# Mutations in a minibinder against a bacterial DinB family protein

The target is a bacterial DinB family protein.

Target sequence: MEMKAYLIEIFEYNSSTNKKLLEKIELLPDREESIKLFSHLINCQYKWFARILKTPGYEKMDWWIPVYDFNKLEEEWNNSVQNWFDYLNTKTEDQLAAETNFIGYDGSLWAATPKDIALQLNYHSIHHRAQIQTLIRQQGVEPDFVDYIGTKYRRLG

Starting binder sequence: MTEEEKFVLELVQSANQLQFYLLQKAYANGASSERAEEIRRAVNAAKGDMSEETRLALIRRFQN

Folding the sequences together gives this model.
């Protein structure tokens, strides 16, 4: 399996899993922190993509703002992840492994590869998904069981 | 076509990516909500034909 095919599969799992959280978040008596964390995931997908594109003003994009209205979370998530699906589908393995440059918070110049940025977005999503699942459980709602191997294994016998 | 245009066209190939690029550039230049909706409508109208020529025309149309 090529690296980009594997990254696409991981984004599909991550996207499906994150969208299931929205059903549980909707049920919470206090949704504010869960919405903030979910919005943060969306903002990170947008800002990292903007860094690759060198869109004017990417340095001013905030990791934590905006905090979206609940009813916009699914659409914004889908738009943000679609940029990455389109990118991965149109790039070669060599292009995904080649460094891209961006300006950091203090104006310093940094480099990373698109493949590592894509991995970071998925690891980052796992981190905050766990925080959201804790918030869901703390408010008396049962979060869905989430385990990647569950999408792959099968019972023998 | 400029070197900047060549760079953008290589990275901006889908309608979703083009809309994101044009909107981010417009917001960086202080665009109104009306301008943002104009961008969305133009990209949506071209969604069925994202040729290089179409993408370049939209980039130039909204470059301010």
């Amino acid at each position: 399996m090529e690296m980009k095919a594997y990254l696409i599969e991981i984004f599909e799992y991550n996207s499906s899993t994150n969208k299931k959280l929205l059903e549980k978040i909707e049920l919470l008596p206090d949704r504010e922190e869960s919405i903030k964390l979910f919005s943060h995931l969306i903002n990170c997908q947008y800002k990292w993509f903007a860094r690759i594109l060198k869109t004017p003003g990417y340095e001013k994009m905030d990791w934590w703002i905006p905090v979206y209205d609940f009813n916009k979370l699914e659409e914004e998530w889908n738009n943000s992840v679609q940029n990455w699906f389109d990118y991965l589908n149109t790039k070669t393995e060599d292009q995904l492994a080649a460094e891209t440059n961006f300006i950091g918070y203090d104006g310093s110049l940094w480099a990373a590869t698109p493949k590592d940025i894509a991995l970071q977005l998925n690891y980052h999503s796992i981190h905050h998904r766990a925080q959201i699942q804790t918030l869901i459980r703390q408010q008396g709602v049962e979060p869905d069981f989430v385990d990647y191997i569950g999408t792959k294994y099968r019972r023998l016998g | 076509m400029t070197e900047e245009e060549k760079f953008v066209l290589e990275l901006v190939q889908s309608a979703n990516q083009l809309q994101f690029y044009l909107l981010q550039k417009a917001y960086a230049n202080g665009a109104s909500s009306e301008r943002a909706e104009e961008i969305r409508r133009a990209v949506n109208a071209a969604k069925g034909d994202m040729s290089e020529e179409t993408r370049l025309a939209l980039i130039r149309r909204f470059q301010n």

All structures and binding outcomes here are a model's predictions, and none has been measured experimentally.

## Q17→A

The binder's Q17, in helix 2, rests against target F49 and D86 and hydrogen bonds to the backbone of N83. With alanine there, the model finds binding far less likely. No reliable placement emerges, probably because a methyl group is too short to reach these neighbours.

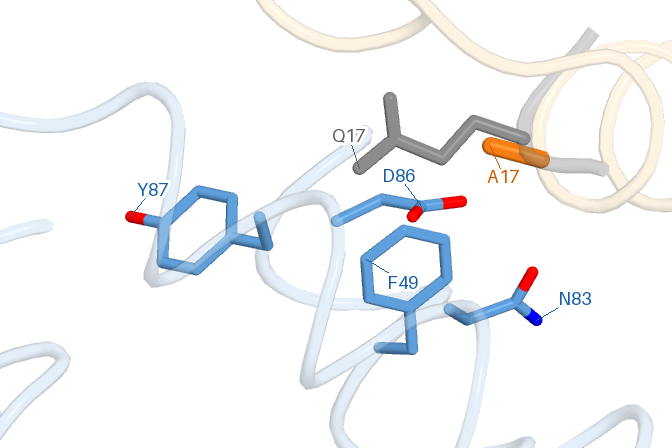
Q17→A near target F49, N83 and D86, with the old side chain gray, the new one orange and target residues blue. Here and below, any dashes link polar atoms that lie close in one sampled model; some don't hold up in repeat predictions, and the text doesn't count them.

## K25→L

Further along helix 2, K25 lies against target P56. The leucine variant is predicted to be less likely to bind. The model cannot settle on a bound arrangement, so the contacts leave the cause unclear.

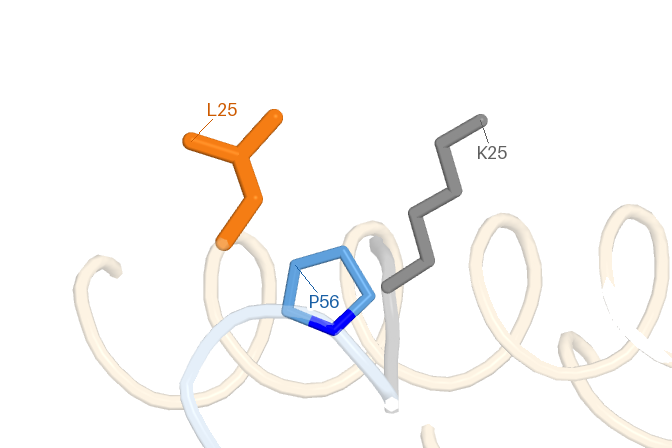
K25→L beside target P56, with the variant overlaid on the parent's pose.

## F20→L

F20, in helix 2, sits among target Y46, F49, A50, L53 and N83. By the model, leucine makes the design far less likely to bind. The complex becomes uncertain, which suggests that this largely hydrophobic patch needs the broad face of a ring.

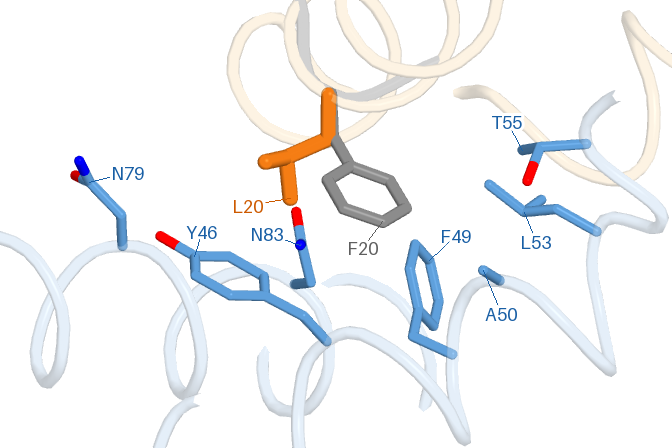
F20→L overlaid on the parent's pose, among target Y46, F49, A50, L53 and N83.

## E10→F

In helix 1, E10 hydrogen bonds through its backbone to target K91. The predicted chance of binding falls steeply with phenylalanine, and the binder has no dependable position. A backbone bond does not itself require glutamate, so the cost may lie in exchanging a negative charge near K91 for nonpolar bulk.

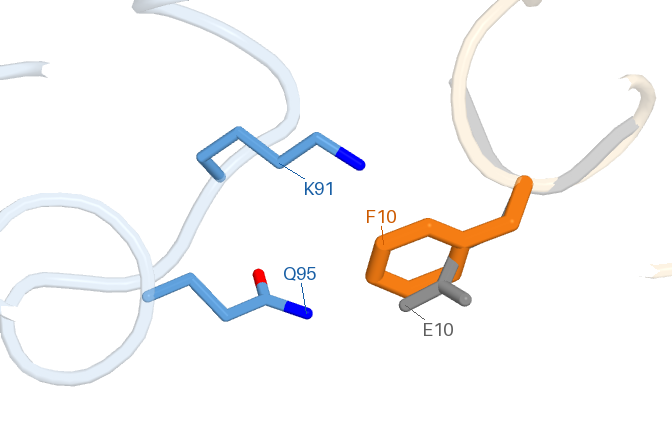
E10→F overlaid on the parent's pose, near target K91 and Q95.

## Q17→M

The parent sequence is still the starting one, whose Q17 meets target F49, D86 and the backbone of N83. Methionine here is more likely to bind, by the model, and is carried forward.

M17 gives up the hydrogen bond but keeps F49 and D86 and adds target Y87. Meanwhile, binder F20 trades target L53 for T55, and binder Y21 reaches target P56. A long, flexible, nonpolar side chain probably suits the aromatic F49 and Y87 better than an amide does.

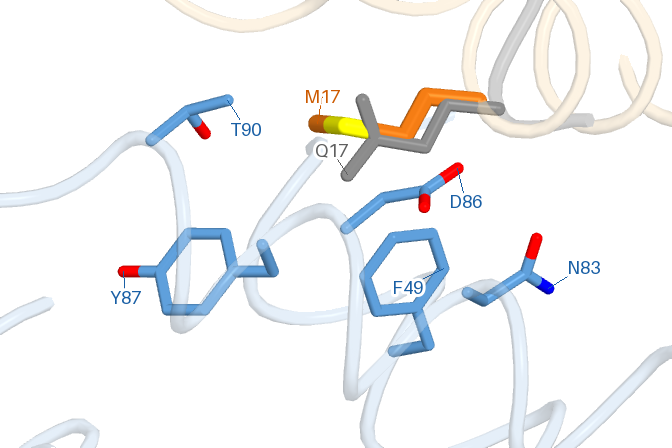
Q17→M with target F49, N83, D86 and Y87.

## Q24→L

In the new parent sequence, Q24 of helix 2 leans on target T55. The model rates the leucine variant far less likely to bind and cannot place it with confidence. A branched hydrocarbon may fit beside the partly polar threonine less well than glutamine's slender chain and amide.

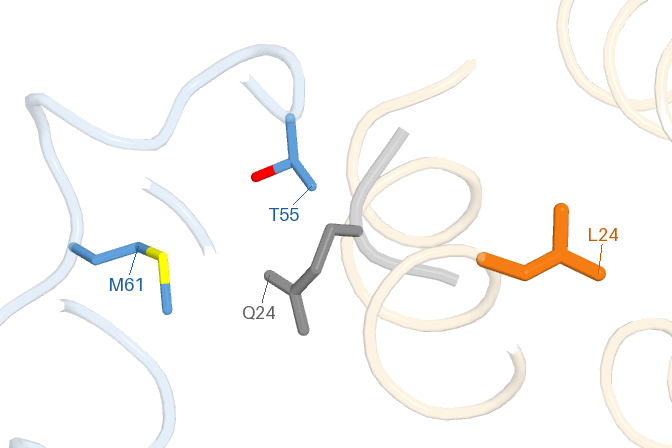
Q24→L overlaid on the parent's pose, beside target T55 and M61.

## F20→S

The binder's F20 now touches target Y46, F49, A50 and T55. Serine leaves the design far less likely to bind in the prediction, with no well-defined complex. Small and polar, it presumably leaves the hydrophobic patch uncovered, which agrees with the leucine result in pointing to a need for aromatic bulk.

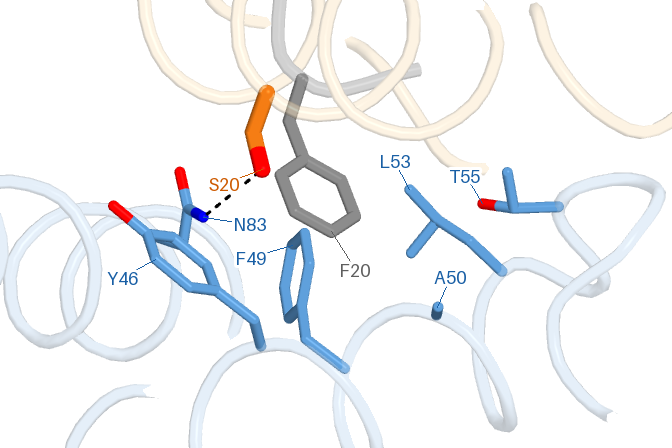
F20→S among target Y46, F49, A50 and T55.

## N16→Q

Near the start of helix 2, N16 contacts target Q82 and hydrogen bonds to N83. Lengthening it to glutamine raises the modelled likelihood of binding, and the mutation joins the parent sequence.

Q16 hydrogen bonds to target N79 and N83 and lies along Q82, N83 and D86. Binder Q13 also gains a hydrogen bond to target K91. The extra methylene seems to bring the same amide within better reach of this polar face of the target helix.

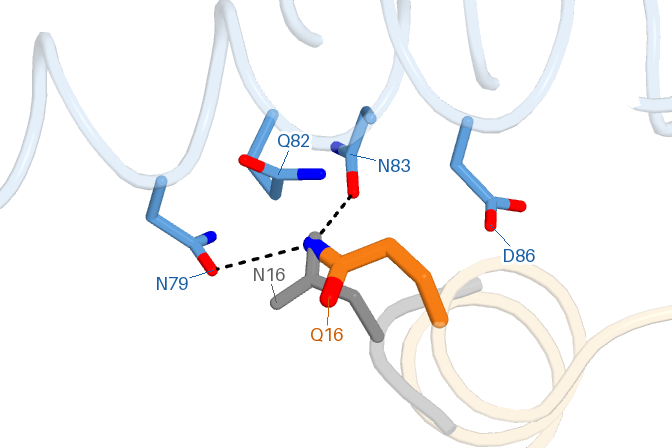
N16→Q with target N79, Q82, N83 and D86.

## L11→E

L11, at the end of helix 1, touches target L53, and its backbone hydrogen bonds to K91. According to the model, the glutamate variant is more likely to bind, and it becomes the parent sequence.

E11 keeps the backbone bond and adds a salt bridge to K91, while binder Q13 loses its bond to that lysine. Binder F7 picks up contact with L53. The charge pair plausibly outweighs the lost leucine packing, especially with F7 now covering L53.

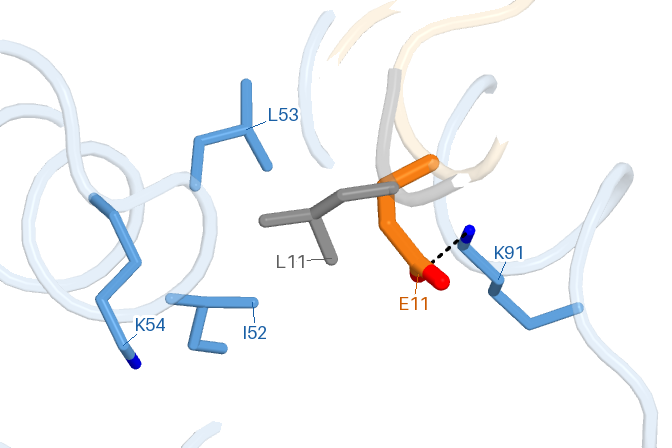
L11→E near target I52, L53, K54 and K91.

## F7→I

F7, in helix 1, lies across target L53 and K54. With isoleucine, binding is computed to be far less likely. I7 makes no lasting contact with the target, and binder A28 loses touch with target P56. The shorter, branched side chain apparently cannot span the distance the ring covers.

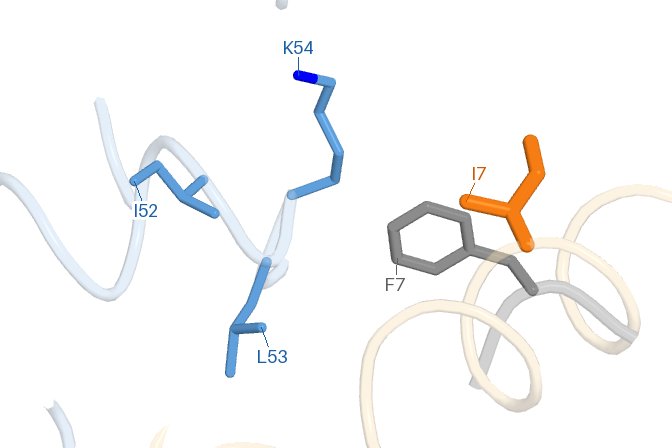
F7→I near target I52, L53 and K54.

## Q16→N

The binder's Q16 hydrogen bonds to target N83 and to both the side chain and backbone of N79, while touching Q82, N83 and D86. Returning to asparagine makes binding less likely, by the model. N16 retains only the Q82 contact, supporting the idea that reach matters here.

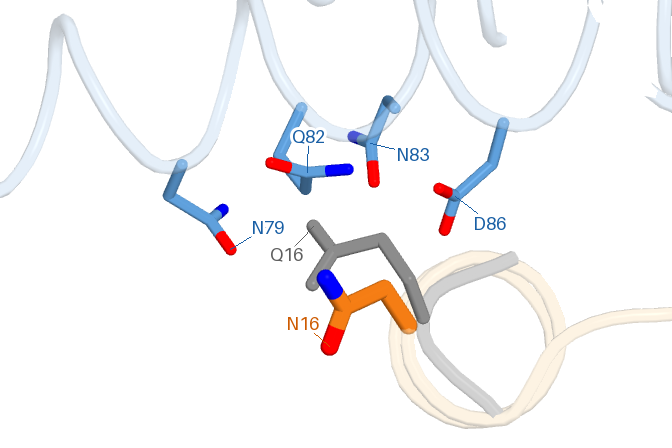
Q16→N with target N79, Q82, N83 and D86.

## F7→Y

The parent sequence still has F7 against target L53 and K54. The model judges the tyrosine variant more likely to bind, and the mutation is kept.

Y7 no longer touches K54, but it stays against L53 and hydrogen bonds to that residue's backbone. Tyrosine probably preserves the reach that isoleucine lacks, while its hydroxyl ties the ring to the target's main chain.

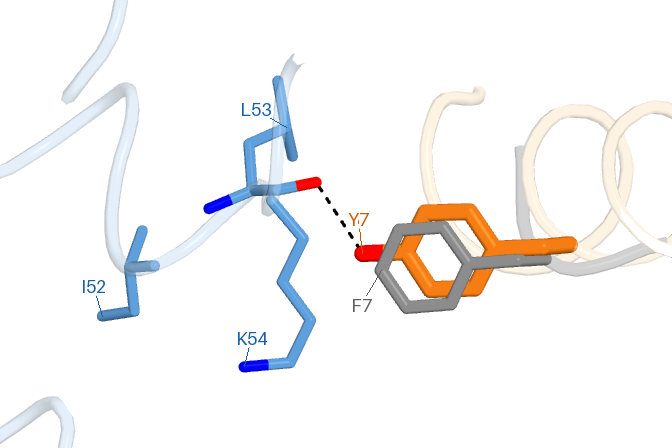
F7→Y near target I52, L53 and K54.

## S14→R

S14, in the loop between helices 1 and 2, sits against target D86 and hydrogen bonds to it. Arginine sharply lowers the predicted likelihood of binding. The binder adopts a different pose, in which R14 has no consistent partner on the target. Although arginine could in principle pair with aspartate, it may be too large for this close approach.

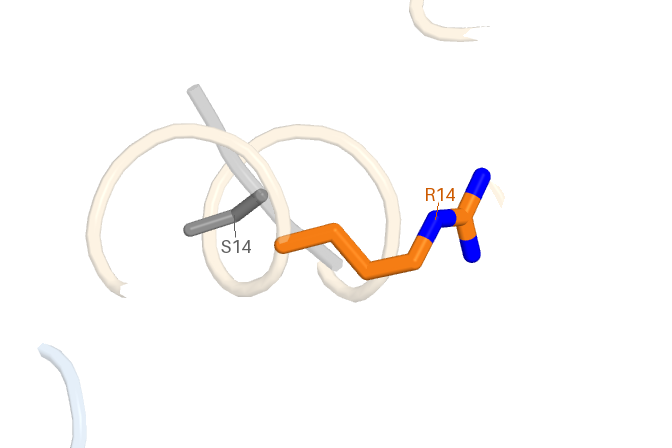
S14→R with the parent binder overlaid on the new pose and no target residue near enough to draw.

## E4→T

Early in helix 1, E4 only grazes target P56. The threonine variant comes out of the model less likely to bind.

T4 has no stable target contact. Binder Y7 shifts its hydrogen bond from the backbone of target L53 to that of I52 and touches K54, while the backbone of binder E10 bonds to target K91. These shifts do not clearly explain the result, though threonine's weaker helix preference may contribute.

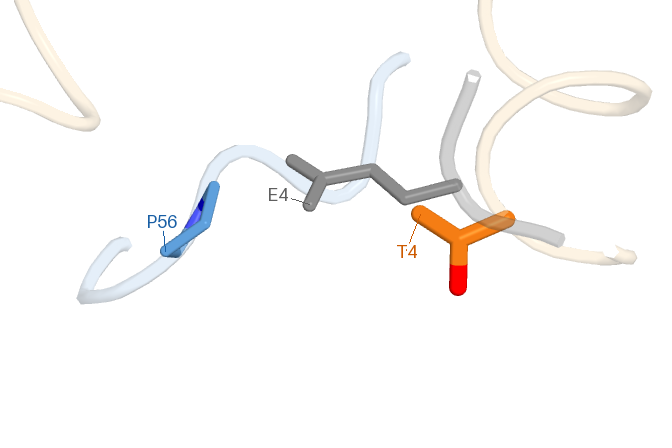
E4→T near target P56.

## M17→K

The binder's M17 nestles against target F49, D86 and Y87. Lysine in its place is predicted to make binding far less likely, and no trustworthy complex results. The two side chains are similar in length, so the likely problem is burying a charge beside aromatic rings, even with D86 nearby.

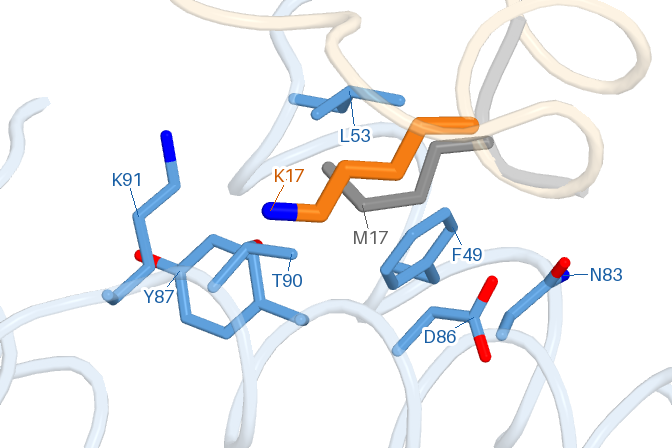
M17→K overlaid on the parent's pose, among target F49, D86 and Y87.

## A28→I

A28, late in helix 2, rests on target P56. By the model, the isoleucine variant is far less likely to bind. I28 merely brushes target P56, G57 and K60. Binder Y7 loses its bond to the backbone of target L53, and binder Q16 its packing against target N83. The added bulk may prevent a close fit and shift the rest of the interface.

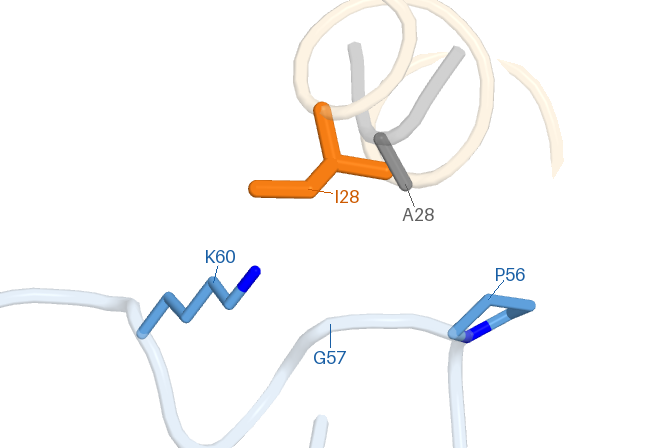
A28→I near target P56, G57 and K60.

## F7→Y, L11→E, N16→Q and Q17→M together

The best design carries these four mutations. The model finds it far more likely to bind than the starting design and is confident in its interface.

Final binder sequence: MTEEEKYVLEEVQSAQMLQFYLLQKAYANGASSERAEEIRRAVNAAKGDMSEETRLALIRRFQN

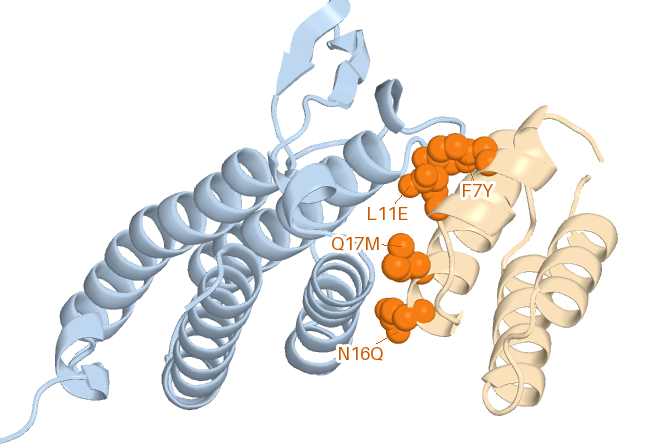
The final complex, with the target pale blue, the binder pale orange and side chains that differ from the start as orange spheres.

## What the predictions favor for this target

Binder helix 2 carries most of the interface. The predictions favor an aromatic ring at position 20, against target Y46, F49 and A50, and a long, uncharged side chain such as methionine at 17, against F49 and Y87. Glutamine is preferred at 16, where it reaches target N79 and N83, and at 24, beside T55 and M61. Around target P56, lysine at 25 and a small residue at 28 fare better than the substitutes tried. Binder Y21 and V12 also touch the target but are untested.

Outside that helix, the predictions favor tyrosine at 7 to bond with the backbone of target L53, glutamate at 11 to pair with K91, and a compact hydrogen-bonding serine at 14 beside D86. They also favor keeping the glutamates at 4 and 10, for less certain reasons.

They argue against shortening the side chains at 7, 16, 17 or 20, putting a positive charge at 17, enlarging 14 or 28, and replacing the polar residues at 10, 24 or 25 with hydrophobic ones.